# Mutations in a minibinder against a stress-response A/B barrel protein

The target was a stress-response A/B barrel domain-containing protein from Acidobacteriota.

Target sequence: MIVHVVLFRPRPDVSDAEREGLLESMRVAAREVPSVRGFRIGAHLDPPPTYVLGGFPSFPWIALLEFDDTAGLQAYLTHPLHRDLGTRFNATAEAALIYDYEIAEAMK

Starting binder: GLSLKELSREAAPLAKEAAAAGELKPSSFYVNDDGEVSIQIVAETKAAVRRVGETNPEFLALVNDMISAQV

Predicted starting complex, target first:
């Protein structure tokens, strides 16, 4: 299983409507692109746990997308709905970190 | 359209030039052994890239395409 992780922060001047438009474009892409097996959006905890150091970059939002394999991820990243999402993301988000993980069974 | 790998190889020399000119912090990007650049997606770096784009619009276009292609 592949998990595509997007930590992101919208610009502070983004309207509620612009932010919701970005989130909706993520939902549309995740729902309509056949290779997407799972999708979640989360908000950063506030207040954060006491072990979180201040002064480091933080991201108010996380998107998590699941795929069977790297071919499924590549099909998502090249899909026209992802192109529309990517354009909106670049116009809306001021910061992002993007990671891809292979998820193995935690138990033997 | 260019793949993310092709975009990142095209952008790498331009990022290095911008850094040599003092227009982009060296800490804001990394070039791997294959000549592919990764550029931080943060407000300060996006602003620096936009400023470089005033005199090098190809660099700005490449970075914008890279961001759009990987999210």
């Amino acid at each position: 299983m592949i998990v595509h992780v997007v930590l992101f922060r919208p610009r502070p001047d983004v309207s509620d409507a612009e932010r919701e438009g970005l989130l909706e474009s993520m939902r549309v892409a995740a729902r309509e692109v056949p290779s997407v097996r799972g999708f979640r959006i989360g908000a950063h905890l506030d207040p954060p746990p006491t072990y979180v150091l201040g002064g480091f970059p933080s991201f108010p939002w996380i998107a998590l997308l699941e795929f069977d394999d790297t071919a499924g991820l590549q099909a998502y990243l090249t899909h026209p709905l992802h192109r529309d999402l990517g354009t909106r993301f670049n116009a809306t988000a001021e910061a992002a970190l993007i990671y891809d993980y292979e998820i193995a069974e935690a138990m033997k | 359209g260019l793949s993310l790998k092709e975009l990142s190889r095209e952008a790498a020399p331009l990022a290095k030039e911008a850094a040599a000119a003092g227009e982009l912090k060296p800490s804001s990007f990394y070039v791997n052994d294959d000549g592919e650049v990764s550029i931080q997606i943060v407000a300060e770096t996006k602003a620096a890239v936009r400023r470089v784009g005033e005199t090098n619009p190809e660099f700005l276009a490449l970075v914008n395409d890279m961001i759009s292609a990987q999210v």

All structures and binding effects described here were predicted by computation rather than measured.

## 1. A43P

Binder Ala43, at the start of helix 2, lay against target Glu94 and shared a backbone hydrogen bond with it. Within the binder, the A43P change increased predicted affinity, and the mutant became the parent sequence. Proline, which has no amide hydrogen, kept the packing but lost the bond. Its ring may have compensated by stiffening the start of the helix.

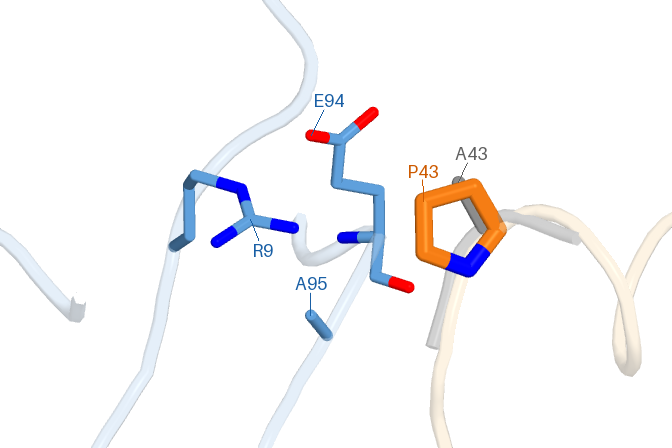
A43P near target Arg9, Glu94 and Ala95, with the old side chain in gray, the new one in orange and target residues in blue. Dashes in these pictures mark polar contacts in a single prediction; a bond that most other predictions lack is treated as absent in the text.

## 2. I41L+I67L+Q70D

Binder Ile41, in a loop, contacted target Ala95 and Ala96, pairing its backbone with the latter. In helix 3, Ile67 touched target Asn90 and Gln70 touched target Ile98. The three substitutions sharply reduced predicted affinity and were discarded. No reliable complex emerged, so the loss could not be traced to any one mutation.

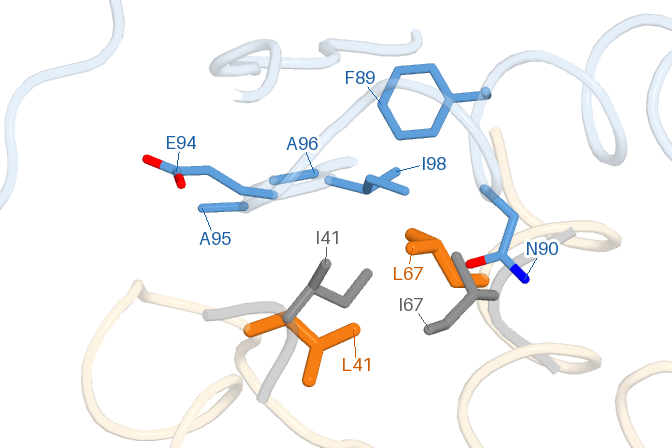
I41L and I67L beside target Phe89, Asn90, Glu94, Ala95, Ala96 and Ile98.

## 3. P43N

Binder Pro43 rested on target Glu94. With P43N, modelled binding came out far weaker than for the parent sequence, and proline stayed. The mutant could not be placed on the target with confidence. Since alanine and proline had both been accommodated, the position probably favored a compact, nonpolar residue.

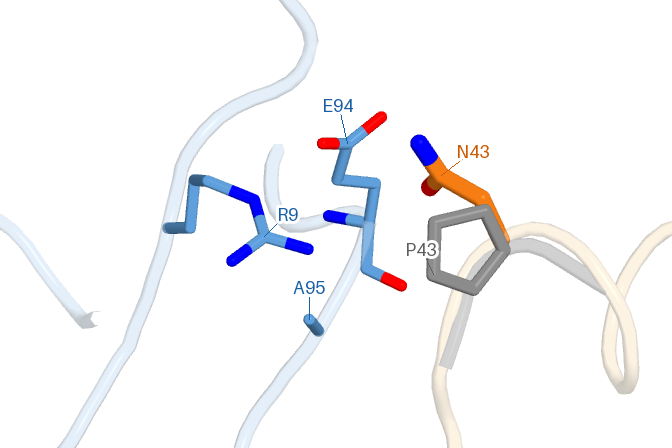
P43N laid onto the pose of the parent sequence, near target Arg9, Glu94 and Ala95.

## 4. I67V+S68L+V71I

Binder Ile67 touched target Asn90, while Ser68 lay against target Gly86 and hydrogen-bonded to its backbone. Val71, the binder's last residue, contacted target Phe89 and Ile98 and bonded through its backbone to target His4. Together, the changes greatly decreased predicted affinity, and none was kept. All three new side chains were hydrophobic, but without a dependable pose their separate effects remained unknown.

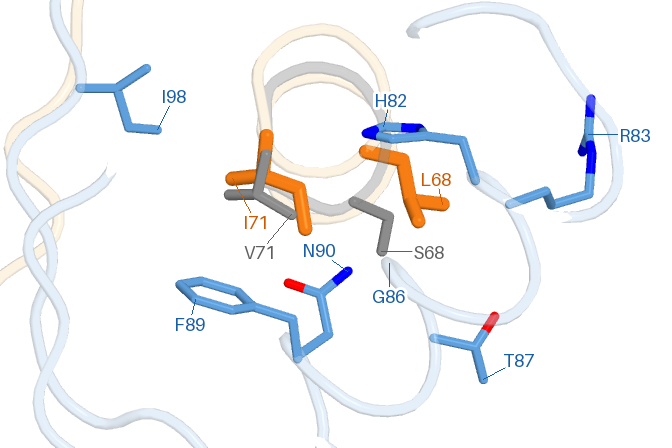
V71I and S68L among target His82, Arg83, Gly86, Thr87, Phe89, Asn90 and Ile98.

## 5. I67S

Binder Ile67 leaned on Asn90, in a target helix. The I67S substitution severely reduced computed affinity and was dropped. No convincing binding mode was found. Serine, small and polar, presumably lacked the nonpolar bulk to seat helix 3 against the target.

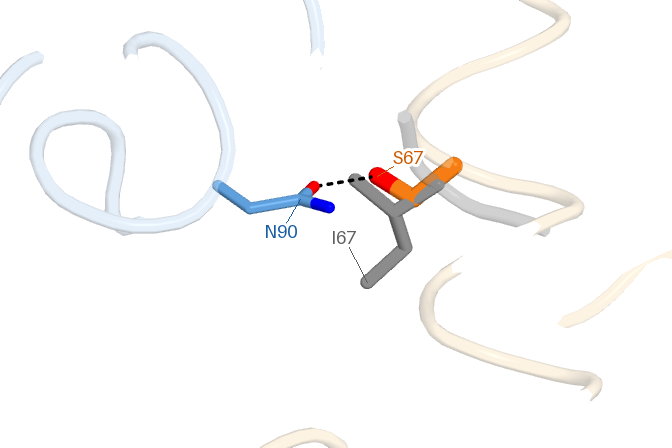
I67S opposite target Asn90.

## 6. N64E

Binder Asn64, in helix 3, hydrogen-bonded to target Asn90. With N64E, predicted binding was about equal to that of the parent sequence, which was retained. Glutamate packed against Asn90 and made a hydrogen bond to it involving backbone, while binder Ile67 reached target Phe89. However, binder Lys46 lost a hydrogen bond to Asn90, and binder Ser68 lost its bond to target Gly86. The gains and losses apparently cancelled.

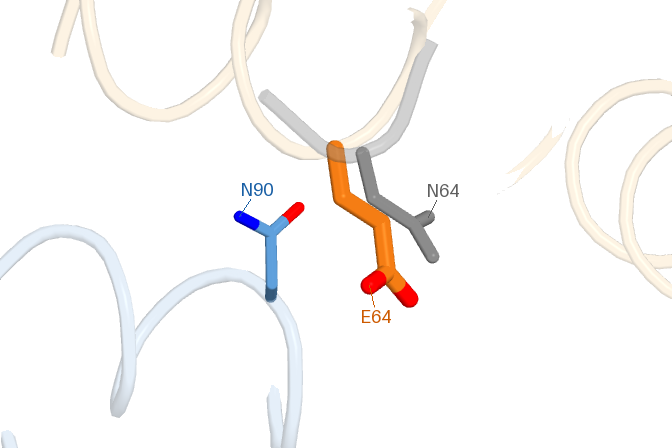
N64E next to target Asn90.

## 7. S68I

Binder Ser68 sat over Gly86 of the target helix, hydrogen-bonded to its backbone. The S68I change greatly increased predicted affinity and was carried forward. Isoleucine gave up the bond but covered target Arg83, Gly86 and Thr87, and binder Asp65 gained a salt bridge to Arg83. Glycine leaves a shallow hollow on a helix surface, and isoleucine probably filled it better than serine had.

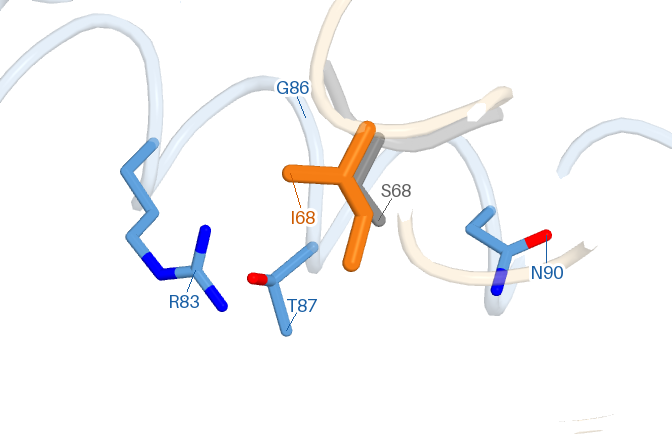
S68I against target Arg83, Gly86, Thr87 and Asn90.

## 8. I41V+V42A+D65F

Binder Ile41 contacted target Ala95 and Ala96, Val42 grazed target Glu94 and Ala95, and Asp65 paired with target Arg83. These substitutions markedly reduced modelled affinity and were set aside. The smaller residues at 41 and 42 kept the same contacts, whereas Phe65 only brushed Arg83. The lost salt bridge was a plausible cause, although this mutant did not isolate it.

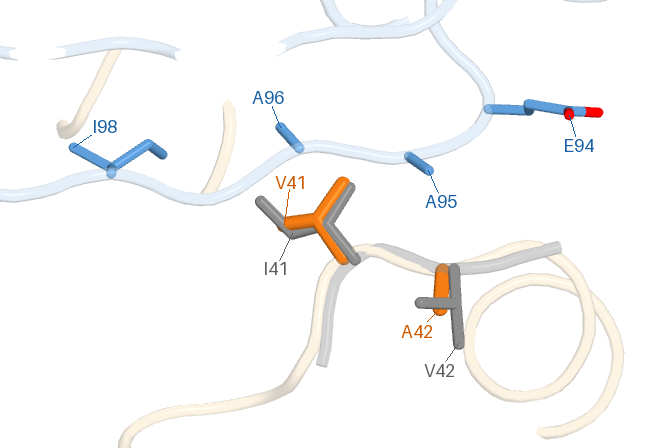
I41V and V42A alongside target Glu94, Ala95, Ala96 and Ile98.

## 9. N64G

Binder Asn64 formed a hydrogen bond with target Asn90. With N64G, predicted binding was much weaker than for the parent sequence, so asparagine remained. Glycine made no lasting contact. Although binder Ile68 reached Asn90, binder Lys46, Ile67 and Gln70 lost their packing on target Glu94, Asn90 and Ile98, respectively. Unlike asparagine or glutamate, glycine offered no side chain, and its flexibility may also have loosened helix 3.

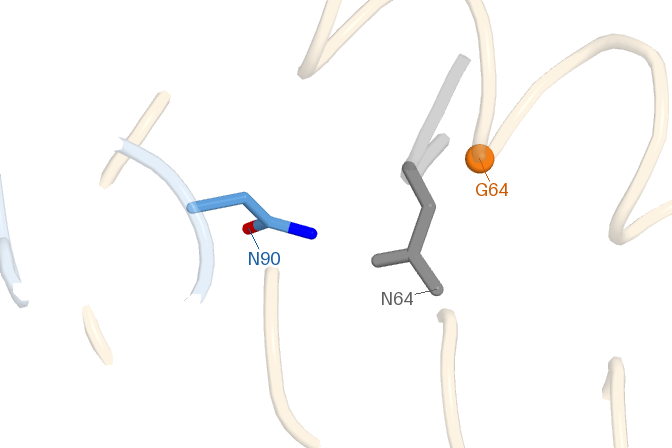
N64G facing target Asn90.

## 10. K46R

Binder Lys46, in helix 2, hydrogen-bonded to the backbones of target Asn90 and Ala93, made a further bond to Asn90, and lay against target Glu94. The K46R change increased computed affinity and entered the parent sequence. Arginine preserved these interactions, and binder Asn64 and Ile68 gained packing on Asn90. Its broad guanidinium group may have engaged the carbonyls at the end of the target helix with better geometry.

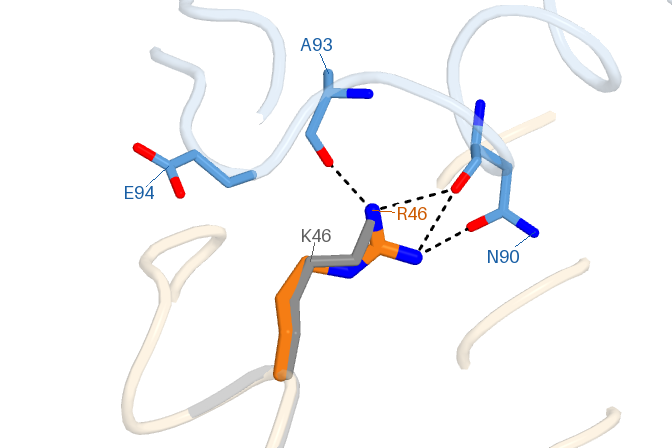
K46R with target Asn90, Ala93 and Glu94.

## 11. R46Y

Binder Arg46 bonded to target Asn90 and Ala93 and rested on target Glu94. The R46Y substitution drastically reduced predicted affinity and was rejected. The model gave no trustworthy complex. Tyrosine probably could not replace the flexible reach, positive charge and multiple hydrogen-bond donors that lysine and arginine shared.

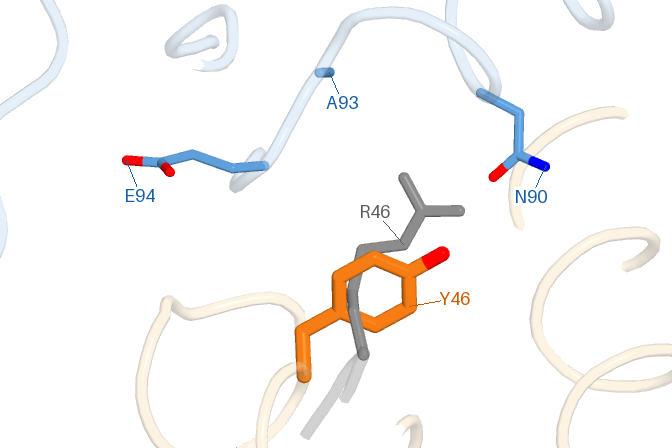
R46Y near target Asn90, Ala93 and Glu94.

## 12. Q40A+V42T+D65E

In the binder loop, Gln40 had no persistent target contact and Val42 skimmed target Glu94 and Ala95. Binder Asp65 formed the salt bridge to target Arg83. With these mutations, predicted binding came out stronger than for the parent sequence, and all three were adopted. Ala40 stayed clear of the target, Thr42 remained peripheral, and Glu65 kept the salt bridge. The contacts neither explained the gain nor singled out a mutation.

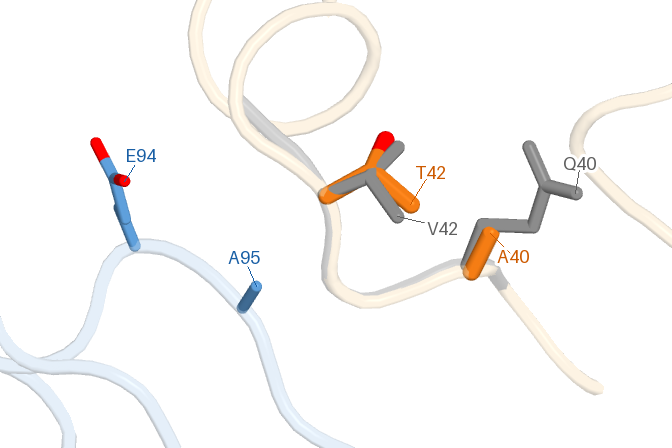
V42T and Q40A, shown with target Glu94 and Ala95.

## 13. V71I

Binder Val71 nestled against target Phe89 and Ile98, its backbone bonded to target His4. The V71I change decreased predicted affinity, and valine was kept. Isoleucine retained those contacts and added a backbone hydrogen bond to target His82, so the contacts alone did not account for the decline. The extra carbon may have fitted less comfortably.

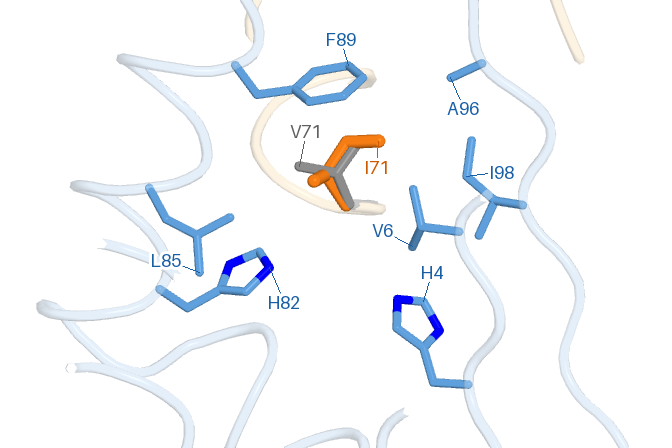
V71I amid target His4, Val6, His82, Leu85, Phe89, Ala96 and Ile98.

## 14. I68W

Binder Ile68 covered target Arg83, Gly86, Thr87 and Asn90. The I68W substitution strongly reduced modelled affinity and was not retained. Tryptophan left Arg83 and Thr87, extended to target Phe89, Ala93 and Ala96, and hydrogen-bonded to Asn90. Binder Gln70 and Val71 gained backbone bonds to target His4 and Tyr76, respectively, but binder Arg46 lost its packing on target Glu94, as did Ile67 on Asn90. The ring was probably too large for the hollow and displaced its neighbors.

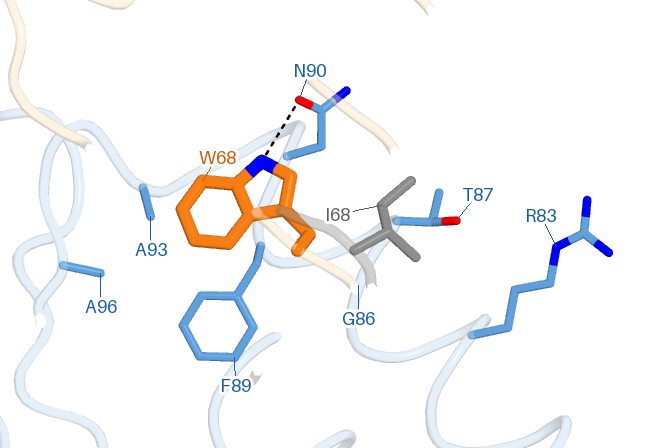
I68W with target Arg83, Gly86, Thr87, Phe89, Asn90, Ala93 and Ala96.

## 15. P43N+I68L+V71S

Binder Pro43 touched target Glu94, Ile68 lay over the target helix around Gly86, and Val71 met target His4, Phe89 and Ile98. With this combination, predicted binding was far weaker than for the parent sequence, which stood unchanged. The binder's placement was uncertain. P43N had done similar damage alone, so little could be inferred about the other two mutations.

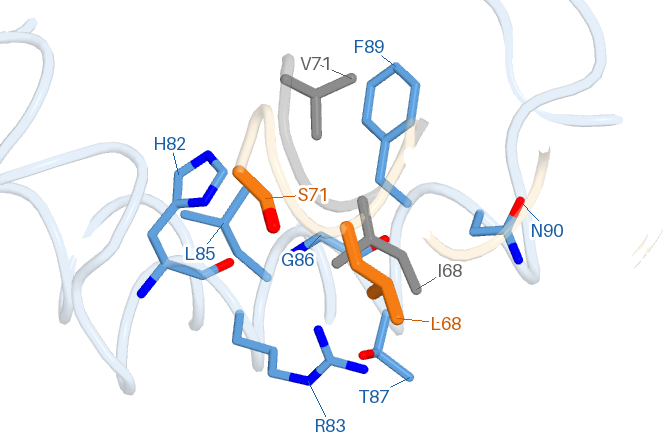
V71S and I68L laid onto the pose of the parent sequence, near target His82, Arg83, Leu85, Gly86, Thr87, Phe89 and Asn90.

## 16. E65P

Binder Glu65, within helix 3, paired with target Arg83. The E65P change sharply decreased predicted affinity and was discarded. Proline had no stable target contact. Nearby, binder Arg46 gained packing on target Asn90, and binder Asn64 exchanged packing on that residue for a hydrogen bond. Losing the salt bridge probably mattered, and a proline inside the helix may also have distorted it.

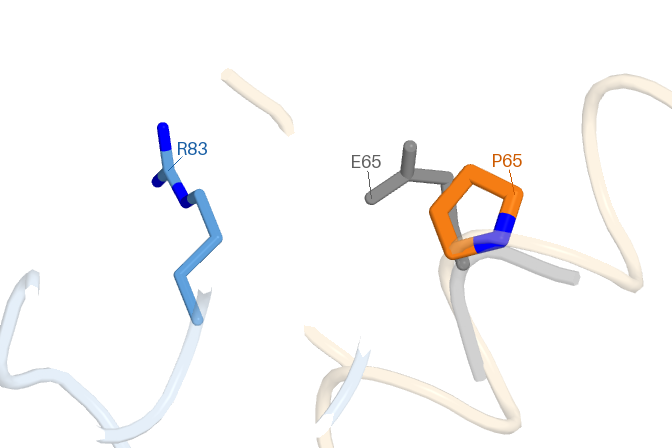
E65P across from target Arg83.

## 17. V71F

Binder Val71 contacted target Phe89 and Ile98 and bonded to target His4. The V71F substitution reduced predicted affinity and was not adopted. Phenylalanine left Ile98 and reached Val6, Phe8, Met26, Phe39, Ala63 and Leu85 of the target while still touching Phe89. Its backbone bonded to His4 and target Tyr76, and binder Gln70 also bonded to His4. As with isoleucine, added contacts brought no benefit, perhaps because a larger residue strained the fit.

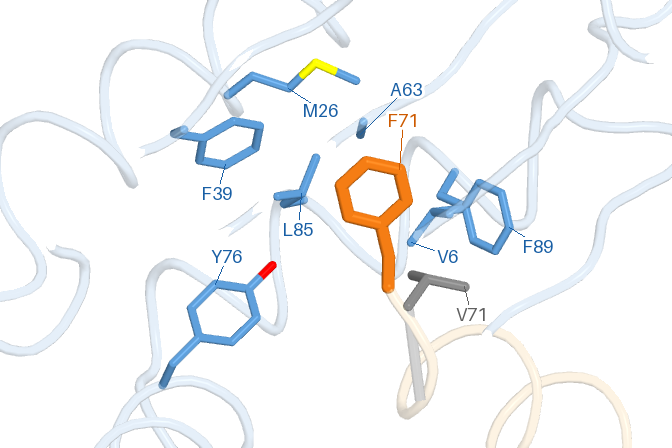
V71F surrounded by target Val6, Met26, Phe39, Ala63, Tyr76, Leu85 and Phe89.

## The final design and the target's preferences

The best design was mutant 12, carrying Q40A+V42T+A43P+K46R+D65E+S68I. Its interface was modelled with confidence, and its predicted binding was far stronger than that of the starting binder.

Final binder: GLSLKELSREAAPLAKEAAAAGELKPSSFYVNDDGEVSIAITPETRAAVRRVGETNPEFLALVNEMIIAQV

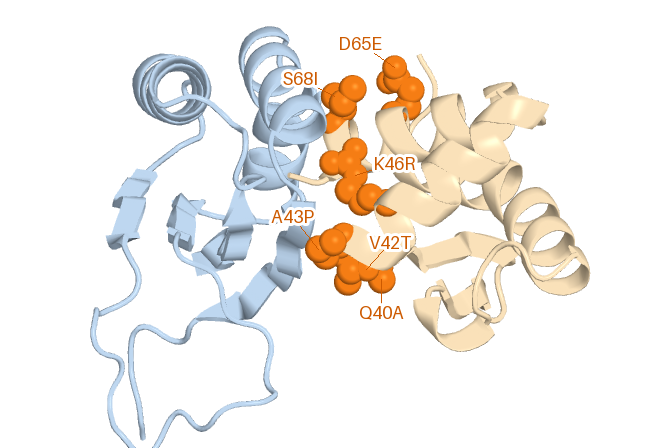
The final complex, with the target in pale blue, the binder in pale orange and side chains that differ from the start as orange spheres.

Along the target helix from Arg83 to Asn90, the predictions favored a medium-sized hydrophobic residue at binder position 68, where isoleucine over target Gly86 gave the largest gain. They also favored nonpolar bulk at 67, an acidic residue at 65 facing target Arg83, and asparagine or glutamate at 64 beside target Asn90. Arginine was preferred at 46, bonding to the backbones of target Asn90 and Ala93.

Along the target strand from Glu94 to Ile98, the favored binder had proline at 43 and kept Ile41, with its backbone pairing, and Gln70, although those two were never varied alone. Valine at 71 suited target His4, Phe89 and Ile98 better than larger side chains did.

The predictions argued against asparagine at 43, tyrosine at 46, glycine at 64, proline at 65 and serine at 67. They also disfavored extra bulk at 68 and 71, even when it reached more of the target.